# Reading a minibinder's interface with a HotDog domain, change by change

The surface this binder covers runs across a helix, the strands beside it and a nearby loop. It belongs to a HotDog ACOT-type domain-containing protein from Bacteroidales, and the binder is a helical miniprotein of 74 residues.

Target: MALEKVINYKMIKSEDLNHHGTLFAGRCSEWFVETSFIAAGSRLNPKHIVCLKVHGLEFLHPMRLGNILGFESSIVHVGRTTLTVYTKIHEINSPNIKRLDGFITFCYVDNESKSTPHNLTLEFSTEEEKHLHERAANLMQSRD

Starting binder: SDLAERLANLSPEEAKAELAALREKAKAKGYDPLERMLASLEDIVEKEDDPEVIRGIFRGMPVNFEMIEKHLSQ

Predicted structure:
């Protein structure tokens, strides 16, 4: 069966803002990594999941007080011991406008922190999922 | 405070130096996923221009830093 999308919501509060009234990039980055981890941890024991590589974050649009952000995460590639999550961020009232996205690869480990098989399988139901899988596979093979 | 919080409050130069030292310990002990993870964190610190983004990334991965302390500070 296909792995489900995991959706998390965050409301931007005054303590999350810089002096220009936009969301601190650090706060957004923290939420991005955290919500991506939650998607991996929804399938595997979170104590056995480590972040192996953050493939970059693409900040596309500023976000402001009172925005409610949706973080939509999917496992889009699996290797023997790895899984790659794609997360995109939208504002709840403008869901077609992507505010930020990126890929994170996690590694599944045993109690001695050695790489171990997770036995997850991945099935795609849409062309978007297939394209995200191909993008993730290319990042896994990158030499840079 | 734990290692993740301490590294998040260091300068990029100090954080990179500590990550490099930890990576060499991981390499010497043969902790491959940990070594690869540390190399990726060094790369982020070196290539990311905004230290606030680096700080956020580190704060979002507390399990990584617990594992680093478990294996590399003993």
């Amino acid at each position: 069966m296909a792995l489900e999308k995991v959706i998390n919501y965050k409301m931007i509060k005054s303590e999350d803002l810089n002096h220009h009234g936009t969301l601190f990039a650090g706060r957004c980055s923290e939420w991005f990594v955290e919500t991506s981890f939650i998607a991996a941890g929804s399938r595997l024991n979170p104590k056995h999941i480590v972040c192996l590589k953050v493939h970059g974050l693409e900040f596309l649009h500023p976000m402001r007080l009172g925005n409610i952000l949706g973080f939509e995460s999917s496992i889009v590639h699996v290797g023997r011991t790895t899984l790659t999550v794609y997360t995109k961020i939208h504002e709840i009232n403008s869901p077609n406008i992507k505010r930020l996205d990126g890929f994170i690869t996690f590694c599944y480990v045993d109690n001695e922190s050695k790489s171990t098989p997770h036995n997850l399988t991945l099935e795609f139901s849409t062309e978007e999922e297939k394209h995200l899988h191909e993008r993730a596979a290319n990042l896994m093979q990158s030499r840079d | 405070s734990d290692l993740a919080e301490r590294l998040a409050n260091l300068s990029p130069e100090e954080a990179k130096a500590e990550l490099a030292a930890l990576r060499e310990k991981a390499k010497a002990k043969g902790y491959d996923p940990l070594e690869r993870m540390l190399a990726s964190l060094e790369d982020i610190v070196e290539k990311e221009d905004d230290p606030e983004v680096i700080r956020g990334i580190f704060r979002g991965m507390p399990v990584n830093f617990e594992m680093i302390e478990k294996h590399l500070s003993q």

Every structure and outcome here is computed, and none has been tested experimentally. Each variant is made from, and compared with, the best design so far, called the reference. Residues are the binder's unless marked as the target's.

## 1. Positions 47 and 53

Problem: Is the predicted effect of changing lysine 47 to tyrosine and valine 53 to tyrosine positive, negative, or null?

Solution: Strongly negative. Val53, in helix 4, rests against target Ala25, while Lys47 has no steady partner. The variant sits differently, with Tyr47 against target Met11 and Tyr53 hydrogen bonded to target Asn93. Neither change can be blamed alone.

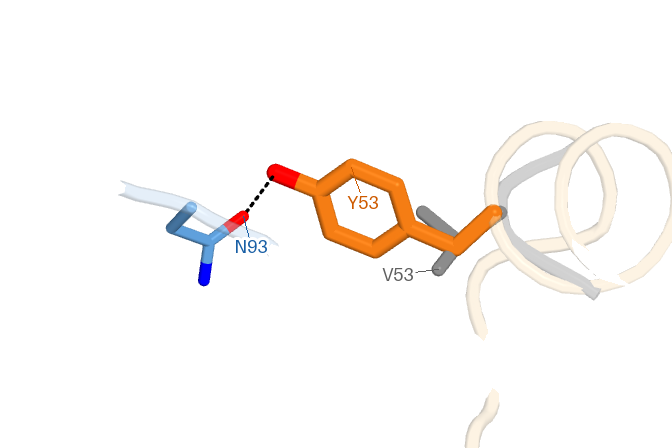
Valine 53 to tyrosine near target Asn93, with the old binder overlaid on the new pose, the old side chain gray, the new orange and target residues blue. Only one of the repeated predictions is pictured each time, with dashes for its possible hydrogen bonds; some don't hold up in repeat predictions, and the text doesn't count them.

## 2. Positions 31 and 37

Problem: Does changing tyrosine 31 to methionine and methionine 37 to phenylalanine weaken the predicted interaction?

Solution: Yes, it weakens it. Phe37 sits more firmly against target Cys51 than methionine does, but loop residue 31 gives up target Lys114 and only grazes target Glu112. Val53, Ile57 and Met67 also lose contacts.

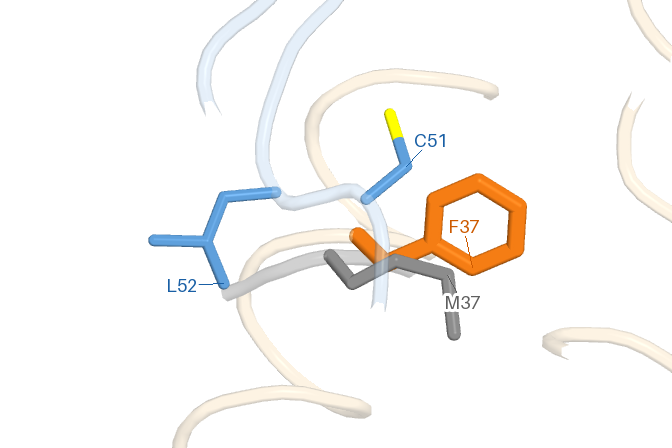
Methionine 37 to phenylalanine, with target Cys51 and Leu52.

## 3. Position 36

Problem: Should arginine 36 to tyrosine be considered a predicted gain of binding?

Solution: No, it loses binding. Arg36, in helix 3, lies against target Leu52, whereas Tyr36 meets target Glu34 in an altered pose. A rigid ring may be a poor substitute for a flexible, charged chain here.

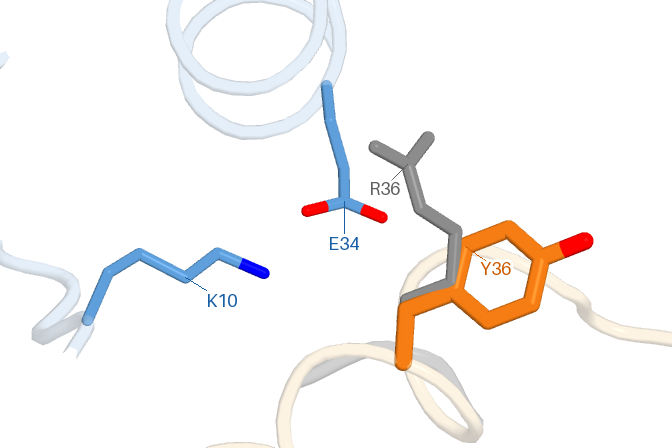
Arginine 36 to tyrosine near target Lys10 and Glu34, with the old binder overlaid on the new pose.

## 4. Position 56

Problem: Is the modelled effect of glycine 56 to alanine positive, negative, or null?

Solution: Strongly negative. Gly56, in helix 4, skims the target helix at Gly26, Ser29 and Glu30. Alanine presses on all three, while Ile44, Ile57 and Arg59 lose contacts. Even a methyl group seems to wedge the helices apart.

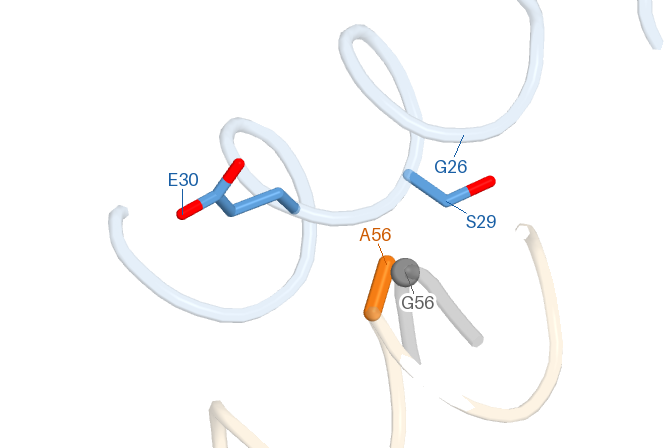
Glycine 56 to alanine, with target Gly26, Ser29 and Glu30.

## 5. Position 60

Problem: Does glycine 60 to alanine weaken the predicted interaction?

Solution: No, it is essentially unaffected. One turn along from Gly56, alanine turns a light touch on target Glu30, Val33 and Glu34 into packing, though Ile44 leaves target Val54. There appears to be room for a methyl group, but no net benefit.

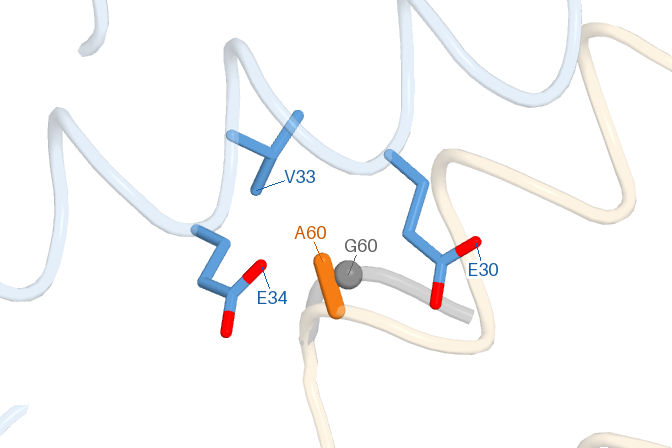
Glycine 60 to alanine, with target Glu30, Val33 and Glu34.

## 6. Positions 52 and 64

Problem: Is changing glutamate 52 to methionine and asparagine 64 to lysine expected to gain binding?

Solution: No, the predicted loss is large, and no reliable pose emerges. Glu52 only brushes target Gly26, but Asn64, in helix 5, lies against target Val50 and Cys51 and hydrogen bonds to the latter's backbone. That makes the long, charged lysine the likelier culprit, though it is not tested alone.

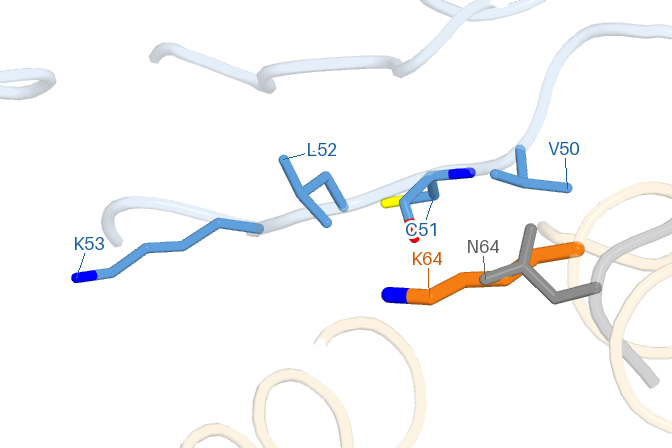
Asparagine 64 to lysine, overlaid on the reference pose, with target Val50 to Lys53.

## 7. Positions 33 and 64

Problem: What is the predicted effect of proline 33 to phenylalanine together with asparagine 64 to aspartate?

Solution: Strongly negative, with no trustworthy pose. Pro33, in helix 3, touches target Lys114, and phenylalanine may be too bulky there. Aspartate, meanwhile, keeps asparagine's shape but cannot donate a hydrogen bond. Either could be responsible.

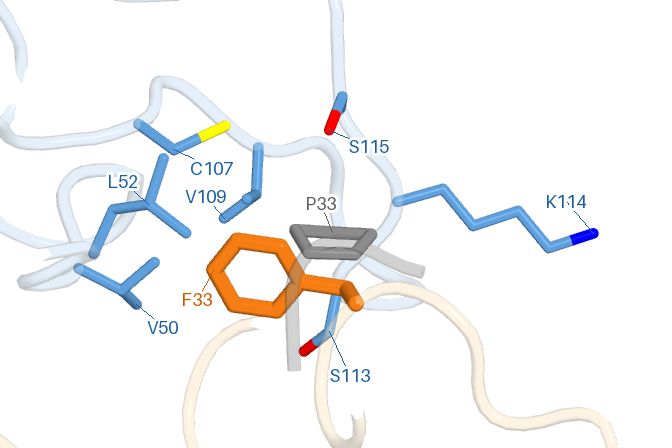
Proline 33 to phenylalanine, with target Cys107, Val109, Lys114 and neighbors.

## 8. Positions 36 and 59

Problem: Does changing arginine 36 to methionine and arginine 59 to leucine weaken the modelled interaction?

Solution: Yes, greatly. The binder shifts, and Met36 trades target Leu52 for target Glu34, as tyrosine does. Arg59 lies against target Glu30, a plausible match of charges, whereas Leu59 finds no lasting partner.

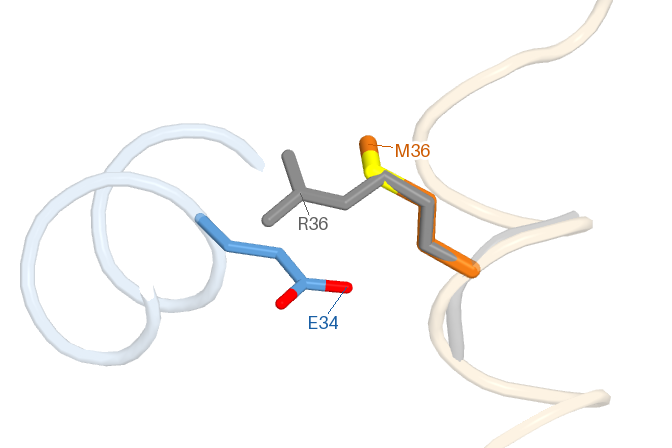
Arginine 36 to methionine near target Glu34, with the old binder overlaid on the new pose.

## 9. Positions 50 and 56

Problem: Should aspartate 50 to isoleucine with glycine 56 to arginine count as a predicted gain?

Solution: No, it loses heavily, and the binder cannot be placed with confidence. Loop residue Asp50 only grazes target Ala25. Since alanine already seems too large at 56, crowding by arginine is the natural suspect.

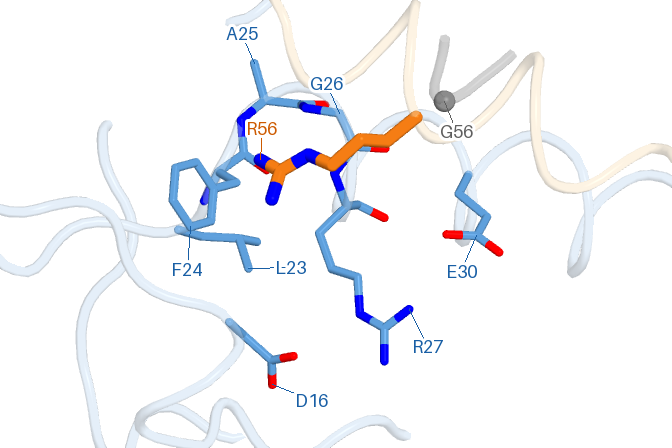
Glycine 56 to arginine, overlaid on the reference pose, with target Ala25, Gly26, Glu30 and neighbors.

## 10. Position 33

Problem: Is the computed effect of proline 33 to valine positive, negative, or null?

Solution: Positive. Proline reaches only target Lys114, while valine also fits against target Cys107, Val109 and Ser115. A compact, branched, nonpolar group appears to fill this niche between strand and loop. This variant becomes the reference.

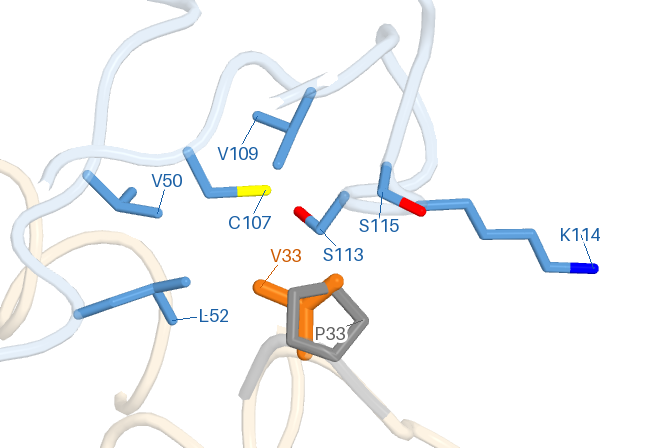
Proline 33 to valine, with target Cys107, Val109, Lys114, Ser115 and neighbors.

## 11. Positions 50 and 64

Problem: Does changing aspartate 50 to glutamate and asparagine 64 to tyrosine weaken the predicted interaction?

Solution: Yes, greatly. Tyr64 spreads onto target Phe37 and Phe106 but loses the hydrogen bond to target Cys51, and Lys70 loses its bond to the backbone of target Asn111. Glu50 has no steady contact. The extra packing, including Glu52 on target Gly26, seemingly cannot compensate.

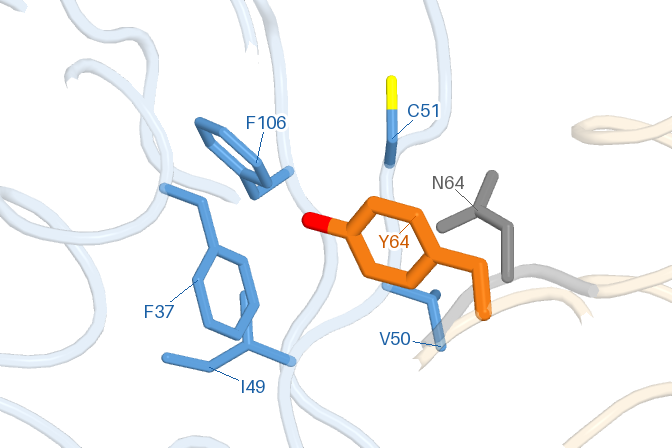
Asparagine 64 to tyrosine, with target Phe37, Val50, Cys51 and Phe106.

## 12. Positions 33 and 57

Problem: Is valine 33 to tryptophan with isoleucine 57 to arginine expected to gain binding?

Solution: No, the predicted loss is large, with no dependable pose. Tryptophan may overfill the niche that valine occupies. Arginine, for its part, puts a charge where Ile57 meets the nonpolar target residues Val33, Val54 and Leu57. The two effects cannot be separated.

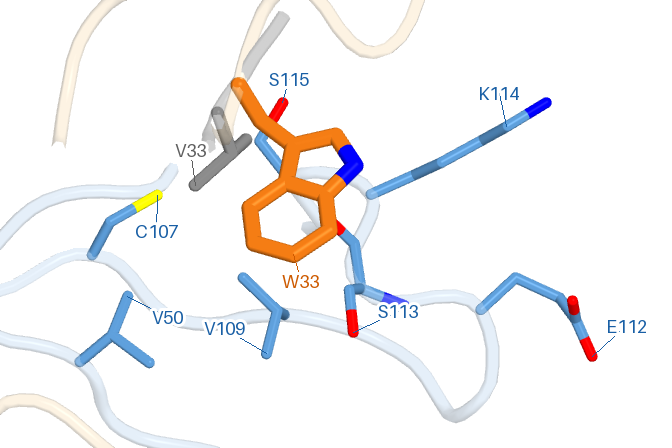
Valine 33 to tryptophan, overlaid on the reference pose, with target Cys107, Val109, Lys114 and neighbors.

## 13. Position 52

Problem: Is the predicted effect of glutamate 52 to arginine positive, negative, or null?

Solution: Null. Glutamate skims target Ala25, Gly26 and Ser29, and arginine skims target Phe24 and Gly26. Such slight contact probably explains why reversing the charge matters so little.

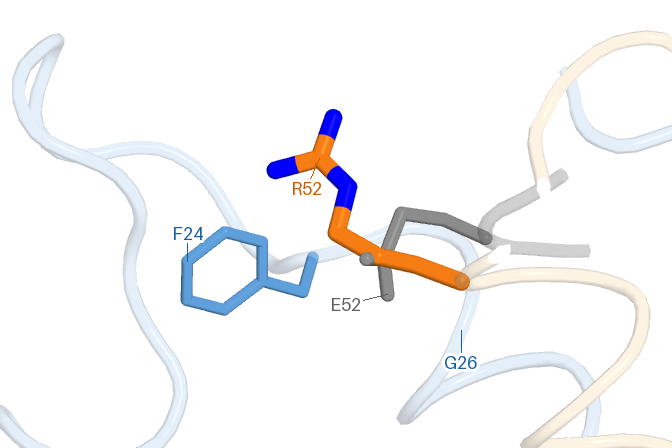
Glutamate 52 to arginine, with target Phe24 and Gly26.

## 14. Position 36

Problem: Does arginine 36 to glutamate weaken the modelled interaction?

Solution: No, it is essentially unaffected. Glutamate stays against target Leu52 and adds a salt bridge to target Arg143. Gly30 gains a backbone hydrogen bond to target Lys114, while Met61 leaves target Val33. Either charge seems to preserve the pose, unlike the uncharged residues tried here.

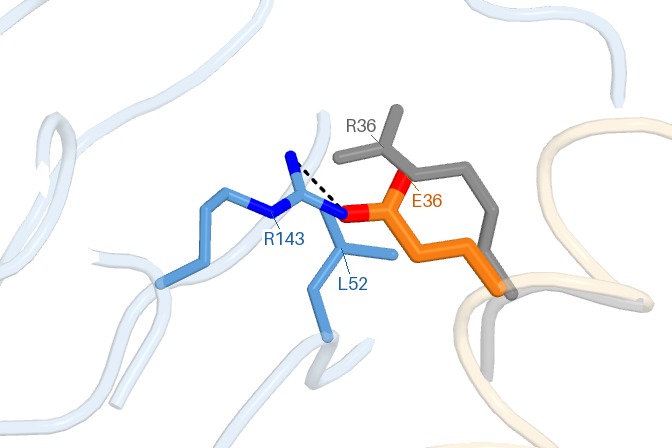
Arginine 36 to glutamate, with target Leu52 and Arg143.

## 15. Position 57

Problem: Should isoleucine 57 to leucine be considered a predicted gain of binding?

Solution: No, binding is neutral. Leucine leaves target Val33, Val54 and Leu57 for target Ser29, and Met61 also slips off target Val33. The contacts do not explain why this costs so little.

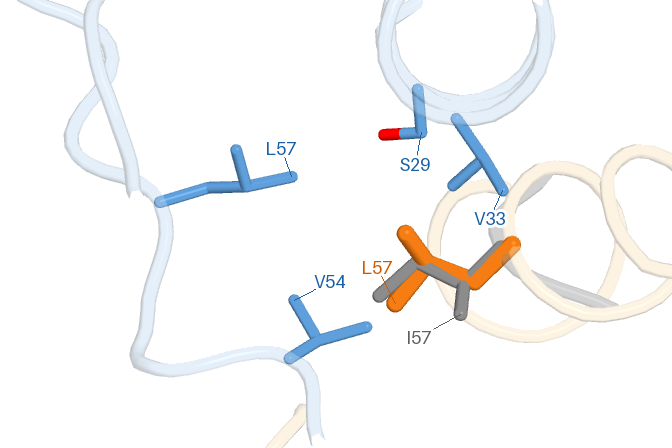
Isoleucine 57 to leucine, with target Ser29, Val33, Val54 and Leu57.

## 16. Positions 31 and 63

Problem: What is the computed effect of tyrosine 31 to leucine together with valine 63 to proline?

Solution: Positive. Tyr31 has no steady contact in this reference, and leucine merely brushes target Glu112. Pro63 keeps valine's contact with target Phe37, while Met61 gains that ring and Met67 gains target Val109. Proline may steady the start of helix 5, but neither change is isolated. Both are carried forward.

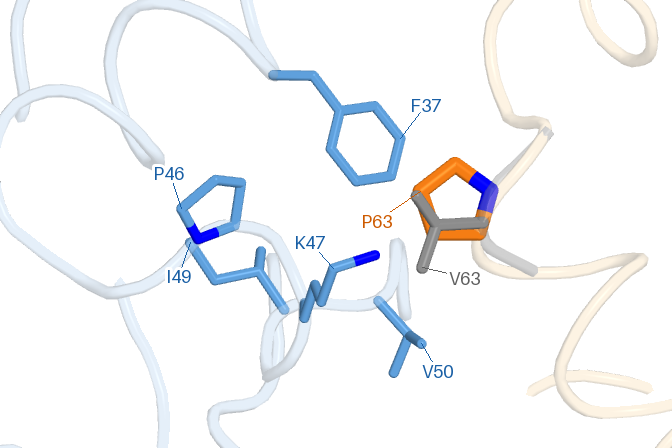
Valine 63 to proline, with target Phe37, Ile49, Val50 and neighbors.

## 17. Positions 40 and 64

Problem: Does changing serine 40 to asparagine and asparagine 64 to threonine weaken the predicted interaction?

Solution: Yes, it weakens it. Ser40 hydrogen bonds to the backbone of target Leu52, whereas Asn40 bonds to that of target Val54 and rests on target Leu52 and Lys53. Thr64 keeps the bond to target Cys51 but not the packing. Met37 gains target Val50, yet Met61 and Met67 lose their newly won contacts.

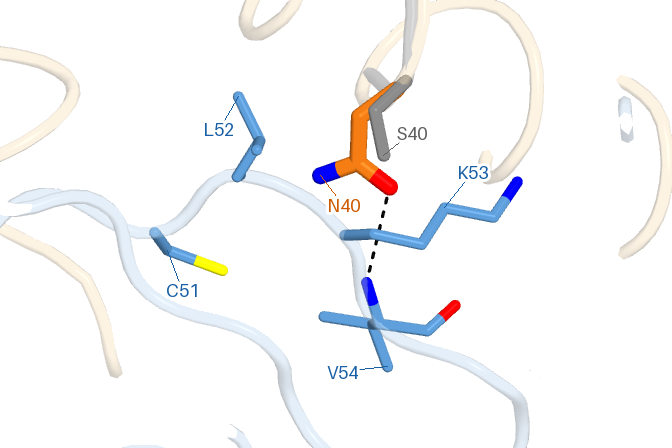
Serine 40 to asparagine, with target Cys51 to Val54.

## What this target wants

The best design is variant 16, predicted to bind far better than the start, with a confidently modelled interface. It carries tyrosine 31 to leucine, proline 33 to valine and valine 63 to proline.

Final binder: SDLAERLANLSPEEAKAELAALREKAKAKGLDVLERMLASLEDIVEKEDDPEVIRGIFRGMPPNFEMIEKHLSQ

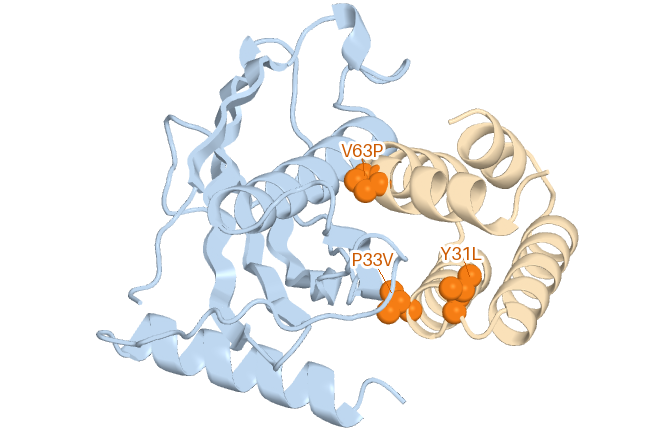
The final complex, with the target pale blue, the binder pale orange and the changed side chains as orange spheres.

The predictions favor compact nonpolar packing: Val33 in the niche by target Cys107 and Val109, Pro63 and Met61 on target Phe37, Met67 on target Val50 and Val109, and isoleucine or leucine at 57. Ile44 and Val53 add contacts with target Val54 and Phe59.

They also favor small polar side chains that bond to the target strand's backbone, namely Ser40 and Asn64. Every variant replacing Asn64 fares worse, though each carries a second change. Lys70 and His71 hydrogen bond to the target loop, and Arg59 lies against target Glu30. Positions 36 and 52 accept either charge, and 60 accepts alanine.

The models argue against anything larger than glycine at 56 and against tyrosine at 36. On the weaker evidence of paired changes, they also discourage aromatic rings at 33 and 53, and a charge at 57.